# Reading a nanobody interface with a BrnT family toxin

The target is a BrnT family toxin from Alphaproteobacteria: MKIAFDPAKDASNIAKHGLSLGGFHGFDTDVVAIVDDRFDYGETRFQARGRINGIGYCVIYVETDEGVRVISVRRAHDKEMRRYE

The starting binder is a nanobody (VHH): QVQLQESGGGLVQAGGSLRLSCAASGRTSRIFAIGWFRQAPGKEREFVAAIRWINGRTKYVDSVKGRFTISRDNSKNTVYLEMNSLKPEDTAVYYCGAKTLLLSFSMEPGRIDYWGQGTQVTVSS

Predicted structure:
């Protein structure tokens, strides 16, 4: 499986959230991915929440033939995380 | 879409060693993690060891740490479990399992998408 990202999205994610998309290698915890249907993106996007080294994150991604392409990564507060845990 | 085949099981005396192999075929490009599990008679299938495909991160159940090593062949879709210092309580059917859908390294049996058929490991005292 490969985890890919668009360099323009990576730069935007660093500017917005202080996190590189290239640093995401999966969650340590169980997650449930849901379809992100807030907009018509022209592709199916998934939203997943999980913890990495105890810290909560929310990741937006698409499935690809070789794995996934990551769109955004942000920290998620404990209150948000408890809704999905 | 993913097939898993275990091999390398057998009968060994306590203190001995075995190497299990898990060969993956089919649509292997979506494998996130492969794990080894074991099931003794009358017990539930339990986690033993796992390897995350993209960066080779590993995890182990405490009872096998220092004795078992999980690894993968970079050129093949094959995962190995090197088992050293085997004990009678390691006796079980060993299964490999693959996760393909969730980006989660939590290796609960209920979260495994594909299973192998299992290979028997018997450790005599």
């Amino acid at each position: 499986m490969k985890i890919a990202f668009d360099p323009a999205k990576d730069a935007s994610n660093i500017a917005k959230h202080g996190l590189s998309l290239g640093g995401f290698h999966g969650f340590d915890t169980d997650v449930v991915a849901i379809v992100d249907d807030r907009f018509d993106y022209g592709e199916t996007r998934f939203q997943a929440r999980g913890r990495i080294n105890g810290i909560g994150y929310c990741v937006i991604y698409v499935e690809t033939d070789e794995g996934v392409r990551v769109i955004s990564v942000r920290r998620a507060h404990d209150k948000e995380m408890r809704r999905y845990e | 879409q993913v097939q898993l085949q275990e091999s390398g099981g057998g009968l060994v005396q306590a203190g001995g060693s075995l190497r299990l192999s898990c060969a993956a075929s089919g649509r292997t490009s979506r494998i996130f993690a492969i794990g080894w599990f074991r099931q003794a008679p009358g017990k539930e299938r339990e986690f033993v060891a796992a390897i995350r495909w993209i960066n080779g991160r590993t995890k182990y159940v405490d009872s096998v740490k220092g004795r078992f090593t999980i690894s993968r062949d970079n050129s093949k879709n094959t995962v190995y479990l090197e088992m050293n210092s085997l004990k009678p309580e390691d006796t079980a059917v060993y299964y490999c399992g693959a996760k393909t859908l969730l980006l989660s390294f939590s290796m609960e049996p209920g979260r495994i998408d594909y299973w192998g058929q299992g290979t028997q490991v018997t450790v005599s005292s």

Residues are numbered sequentially along each chain, without an antibody numbering scheme. Every structure and binding outcome here is a computer prediction, not a measurement.

The site combines the target's first residues (M1 to I3), a loop from F24 to V31, nearby A33, and a stretch from Y61 to V68. The binder's CDR1 lies by target M1 and E63 to D65, CDR2 by target I3, H25 and D28, and CDR3 along the loop. Each variant is built on the working design, the best so far, and compared with it.

## 1. L103→V

Binder L103, in CDR3, nestles among target M1, F24, Y61 and V68 and forms a backbone hydrogen bond with target F27. Can a shorter hydrophobic side chain do the same job?

Result: Valine is predicted to weaken binding, and the model cannot place the binder reliably. Valine probably reaches too little of this hydrophobic pocket. L103 stays.

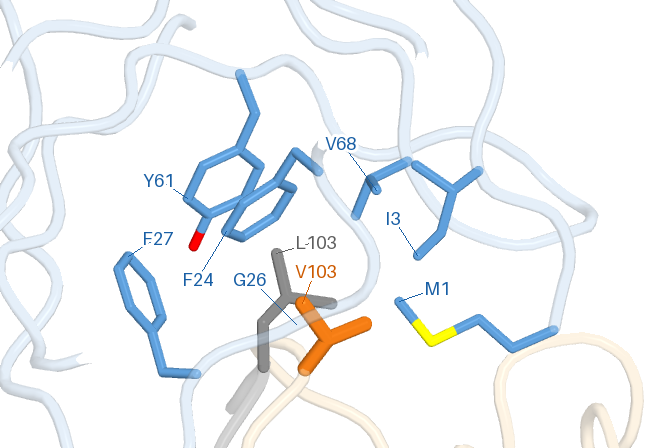
L103→V near target M1, F24, Y61 and V68, with the old side chain gray, the new one orange and target residues blue. Only one of the repeated predictions is pictured each time, with dashes for its possible hydrogen bonds; the text follows the consensus of the predictions, so the two can differ.

## 2. L103→E

Glutamate offers more length than valine, and a charge. How does it fare in leucine's place among target M1, F24, Y61 and V68?

Result: Predicted affinity is lower, again without a trustworthy pose. Burying a carboxylate among nonpolar groups is usually costly, so the pocket seems to need both reach and hydrophobicity.

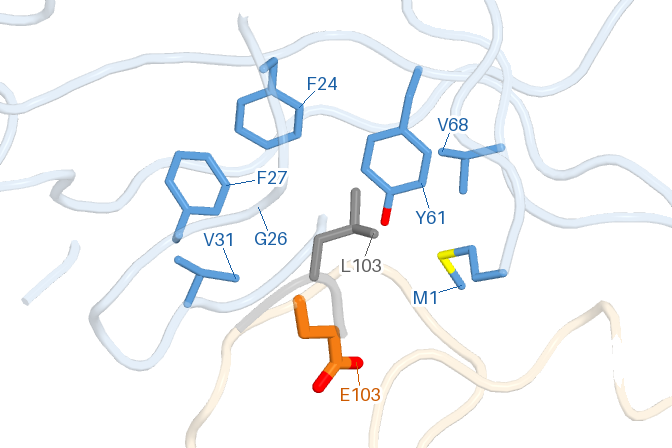
L103→E near target M1, F24, Y61 and V68.

## 3. S104→N

Binder S104, in CDR3, hydrogen-bonds to the backbone of target T29 and D30, and to the D30 side chain. What happens with a larger polar residue?

Result: The variant comes out behind in the prediction, and its placement is uncertain. Serine's short hydroxyl may fit against the loop at a distance that an amide cannot match.

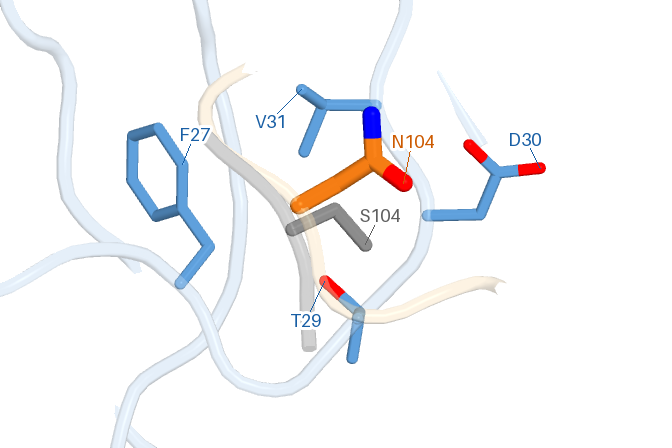
S104→N beside target T29, D30 and V31.

## 4. G110→S

Binder G110 lies in CDR3 but makes no consistent contact with the target. Does adding a small side chain matter?

Result: Predicted binding is about the same. Serine also stays clear of the target, and the working design keeps glycine.

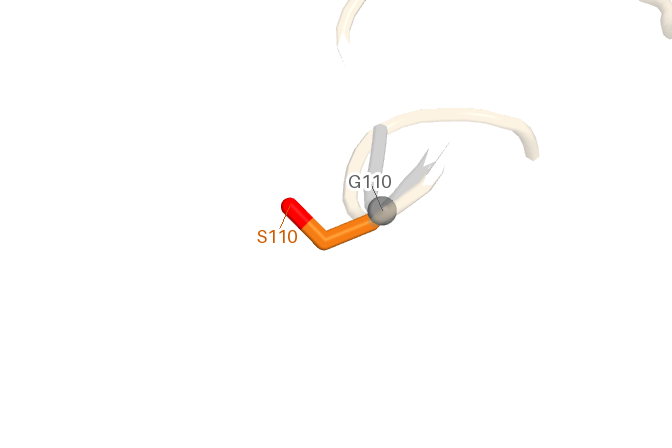
G110→S, with no target residue close enough to draw.

## 5. S106→W

Binder S106, in CDR3, rests against target T29 and D30 and hydrogen-bonds to D30. What does a large aromatic ring do here?

Result: Tryptophan is predicted to impair binding, and no dependable pose emerges. It removes the hydroxyl that bonds to D30 and probably crowds the loop.

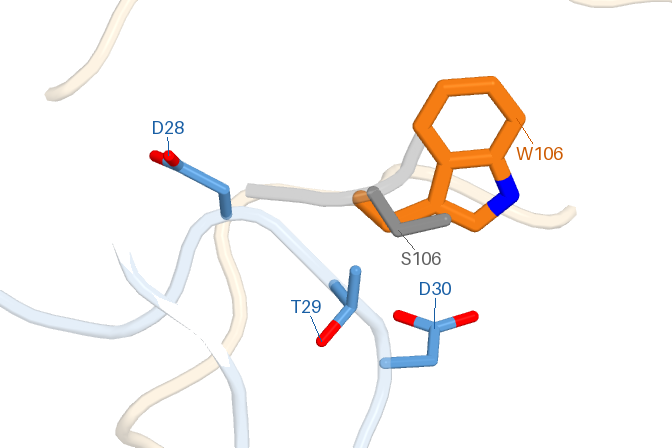
S106→W beside target D28, T29 and D30.

## 6. L102→I

Binder L102, in CDR3, leans on target V31. Does its isomer isoleucine behave differently?

Result: Predicted affinity falls, and the binding arrangement becomes uncertain. Size and hydrophobicity hardly change, so shape is the likely cause: isoleucine branches right next to the backbone.

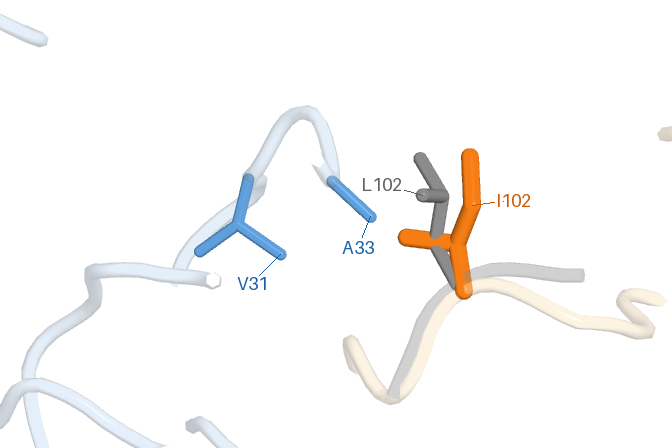
L102→I near target V31 and A33.

## 7. L102→Y

How does tyrosine, with its broad ring, compare with leucine against target V31?

Result: It is predicted to weaken binding, with no reliable placement. The ring may be too bulky for the space. The starting sequence remains the working design.

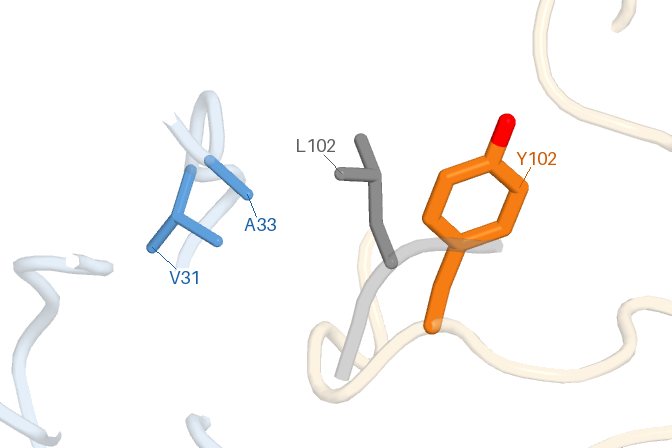
L102→Y near target V31 and A33.

## 8. I54→T

Binder I54, in CDR2, touches target I3. What follows from swapping it for smaller, hydroxyl-bearing threonine?

Result: Threonine is predicted to improve binding and joins the working design. T54 still touches target I3, adds M1 and H25, and hydrogen-bonds to the H25 backbone, while binder R52 loses its bond to that backbone. Binder N55 now meets H25 too. In CDR3, binder S104 gains target V31 and loses its bond to the D30 backbone. Threonine plausibly suits a spot offering both a nonpolar surface and a polar partner.

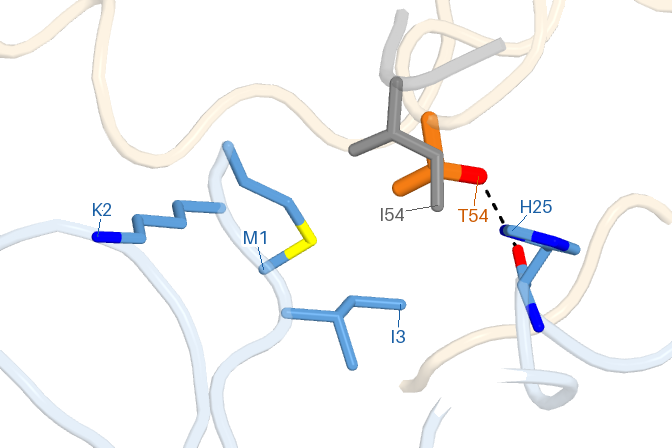
I54→T among target M1, I3 and H25.

## 9. G110→S

With T54 in place, binder G110 still sits away from the target. How does serine fare in this background?

Result: The prediction shows no clear change. S110 finds no partner, and although binder S29 loses a backbone hydrogen bond with target M1, the overall outcome does not reflect it. Glycine stays.

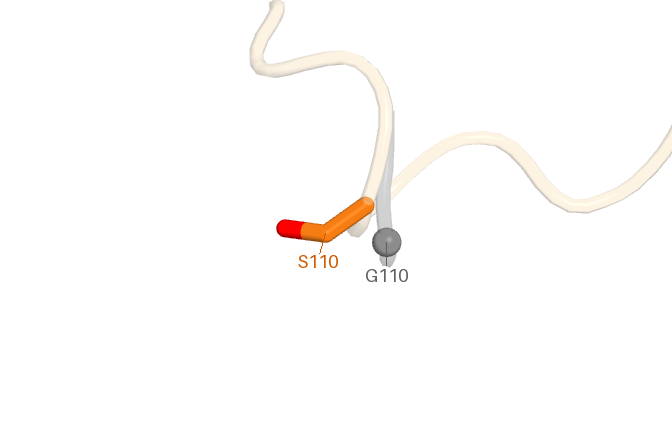
G110→S, with no target residue near enough to appear.

## 10. R57→G

Binder R57, in CDR2, forms a salt bridge with target D28. What does removing the whole side chain do?

Result: Predicted affinity is roughly unchanged, although glycine makes no lasting contact. Binder R52 also pairs with D28, which may make this bridge redundant. With no gain, R57 is retained.

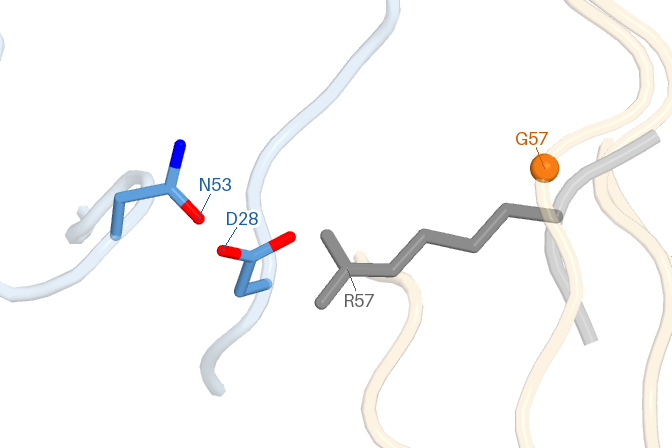
R57→G near target D28 and N53.

## 11. W53→I

Binder W53, in CDR2, only grazes target M1. Does a smaller hydrophobic residue change anything?

Result: The two come out about level in the prediction. Isoleucine also just brushes M1, suggesting that the tryptophan ring contributes little. The mutation is not kept.

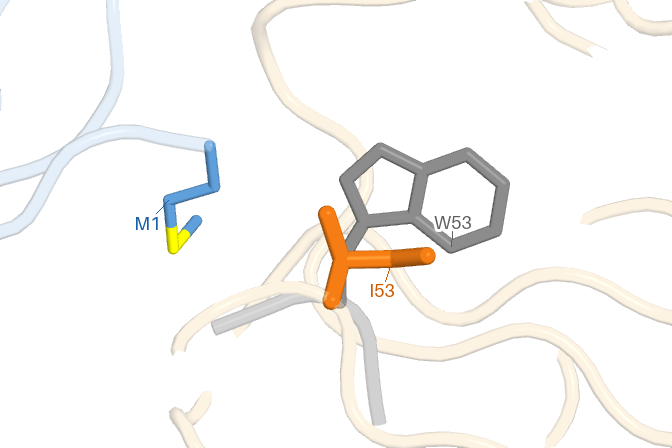
W53→I near target M1.

## 12. F32→M

Binder F32, in CDR1, lies against target M1 and G26. Can flexible methionine stand in for the ring?

Result: Predicted affinity is much lower, and the model finds no convincing pose. Glycine leaves its backbone exposed, and a flat, rigid ring probably covers that surface better than a flexible chain. F32 stays.

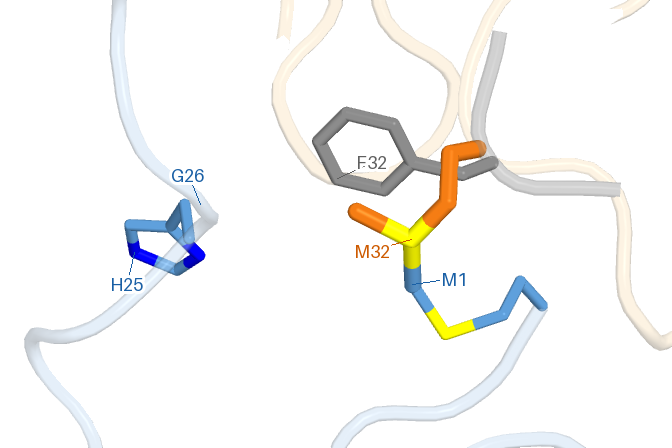
F32→M beside target M1, H25 and G26.

## 13. L102→P

In the working design, binder L102 makes only glancing contact with target V31 and A33. What does proline, which restricts the backbone, do here?

Result: Proline is predicted to strengthen binding and is carried forward. P102 sits firmly against V31 and A33, and binder L101 gains target M1, Y61 and E63. Binder E108 no longer lies near the like charge of target D30, though binder T54 loses target M1 and binder L103 loses target Y61. The compact ring may set a loop shape that isoleucine and tyrosine could not.

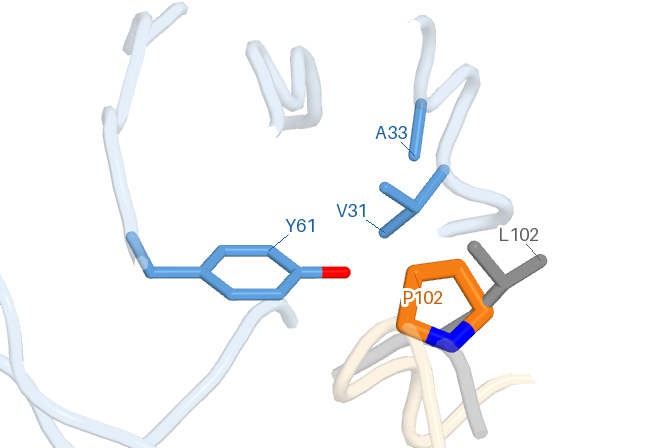
L102→P near target V31, A33 and Y61.

## 14. S29→D

Binder S29, in CDR1, touches target E66 and hydrogen-bonds to the backbones of target M1 and D65. How is a negative charge received?

Result: Aspartate is predicted to impair binding. D29 keeps only the M1 bond. Binder R27 and R30 gain bonds to the target's D65 backbone, but R30 loses its salt bridge with target E63. Repulsion from this acidic patch, or simply the larger side chain, may be responsible.

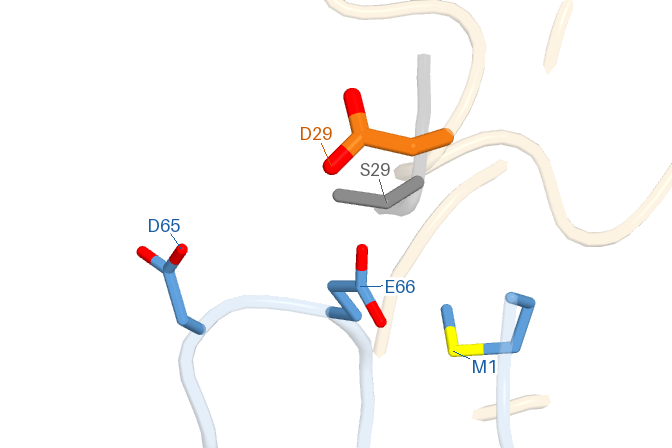
S29→D near target M1, D65 and E66.

## 15. L101→K

Binder L101, in CDR3, now contacts target M1, Y61 and E63. With that glutamate nearby, what does lysine do?

Result: The variant comes out far behind in the prediction. K101 holds no stable contact, binder R30 loses its bridge to target E63, and binder F32 leaves target G26. A few new contacts elsewhere do not compensate. The position apparently calls for nonpolar packing despite the neighboring charge.

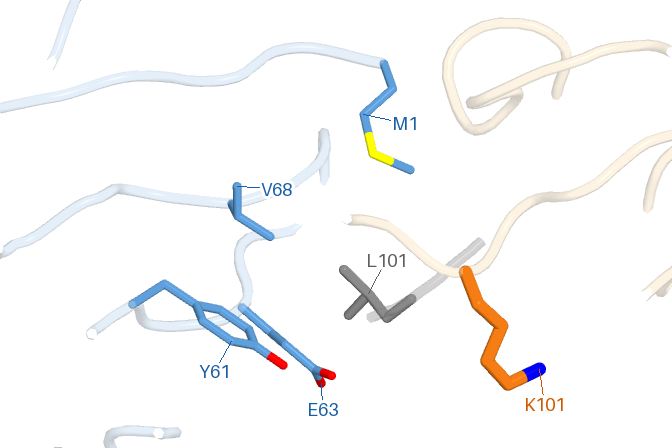
L101→K near target M1, Y61, E63 and V68.

## 16. W53→D

Binder W53 still has only marginal contact with target M1. What happens when a small acidic residue replaces it?

Result: Predicted affinity is higher, and D53 enters the working design. It hydrogen-bonds to the M1 backbone, binder T54 settles against target H25, and binder L101 trades target Y61 for V68. Since isoleucine made no difference, the new polar bond is a likelier explanation than the loss of bulk.

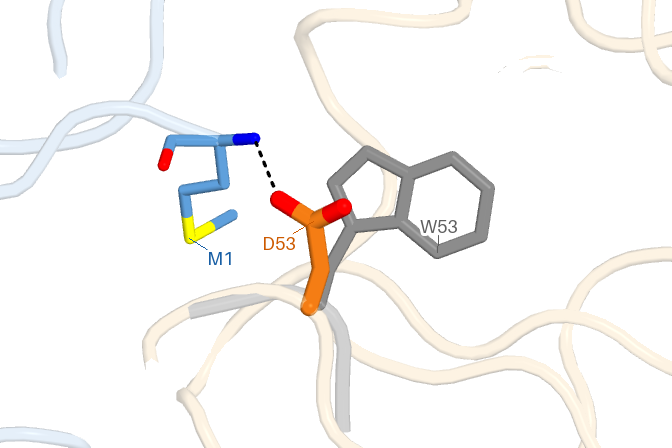
W53→D near target M1.

## 17. S104→N

Binder S104 now hydrogen-bonds to the backbone of target T29 and touches V31. How does asparagine fare in this altered interface?

Result: It is predicted to weaken binding sharply. N104 lies against T29 and D30 but lacks the hydrogen bond. Binder P102 loses target A33, binder S106 loses target T29, and binder E108 comes near the like-charged target D30. The larger residue seems to displace CDR3, so serine stays.

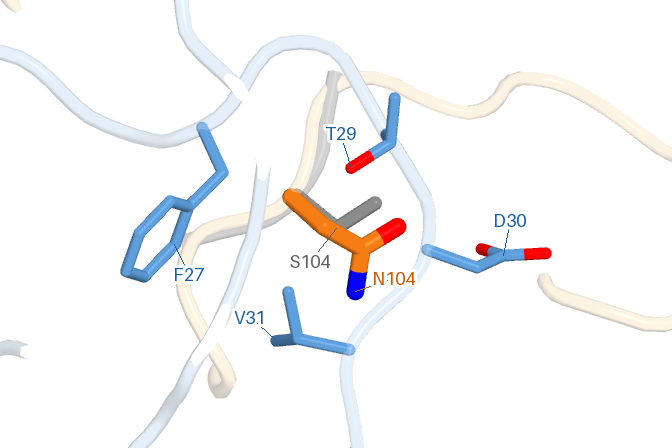
S104→N beside target F27, T29, D30 and V31.

## 18. P102→V

Binder P102 rests on target V31 and A33. Can valine, similar in size, replace it?

Result: Valine comes out behind in the prediction and makes no persistent contact. Binder L103 regains target Y61, but binder L101 exchanges target M1 and V68 for G67, and binder R52 loses its bridge to target D28. Small size alone appears insufficient, which points to proline's ring and backbone constraint. P102 is kept.

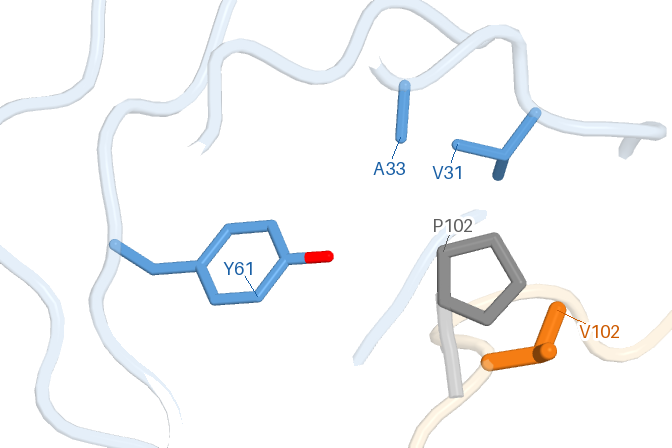
P102→V near target V31, A33 and Y61.

## 19. S29→M

Binder S29 now touches just target E66. What does a longer, uncharged side chain do there?

Result: Predicted affinity drops, and the mutation is not adopted. M29 still touches E66, while binder T54 loses its packing against target H25. These contacts do not clearly explain the outcome, though both replacements tried here are larger than serine.

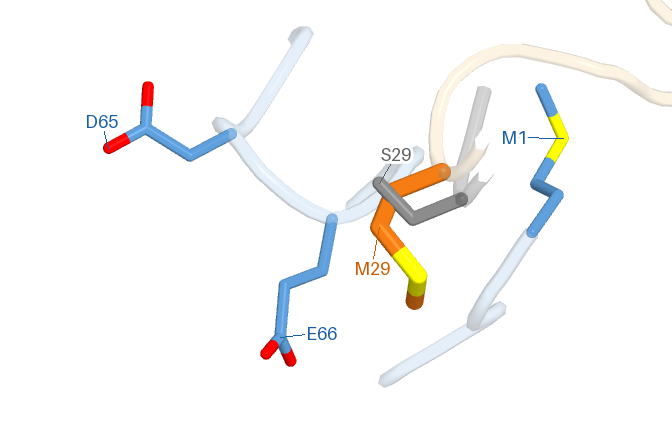
S29→M near target M1, D65 and E66.

## What the predictions favor

The best design carries W53→D + I54→T + L102→P. It has a confidently modelled interface and is predicted to bind far better than the start.

Its sequence is: QVQLQESGGGLVQAGGSLRLSCAASGRTSRIFAIGWFRQAPGKEREFVAAIRDTNGRTKYVDSVKGRFTISRDNSKNTVYLEMNSLKPEDTAVYYCGAKTLPLSFSMEPGRIDYWGQGTQVTVSS

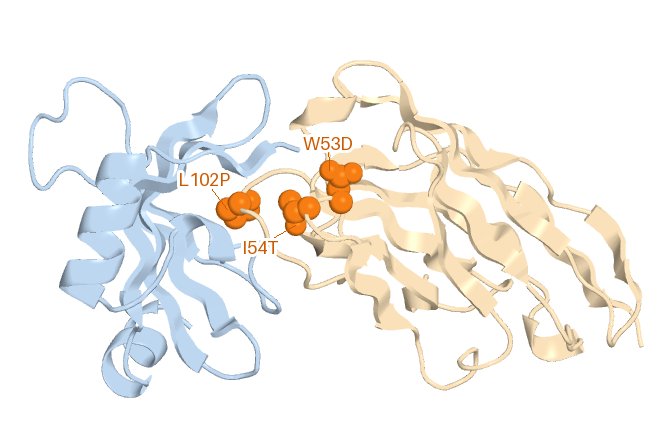
The final complex, with the target pale blue, the binder pale orange and side chains that differ from the start as orange spheres.

The predictions favor a hydrophobic center around target M1. Binder L103 fills the pocket formed with target F24 and V68, binder L101 covers target M1, E63 and V68, and the ring of binder F32 lies over target M1 and G26. Proline at binder position 102 suits target V31 and A33 better than any other residue tried.

Around that center, they favor small polar side chains that bond to the target's backbone: binder D53 to M1, T54 to H25 and S104 to T29. Binder S106 bonds to target D30, and serine is also preferred at binder position 29. Binder R52 and R111 pair with target D28 and D30, and binder I31 and F105 form backbone bonds with target M1 and F27, but none of these four binder positions is tested. Binder positions 57 and 110 tolerate the changes tried.

The predictions argue against charge at binder positions 101 and 103, a shorter side chain at 103, methionine in place of the ring at 32, bulky or β-branched residues at 102, and anything tried that is larger than serine at 29, 104 and 106.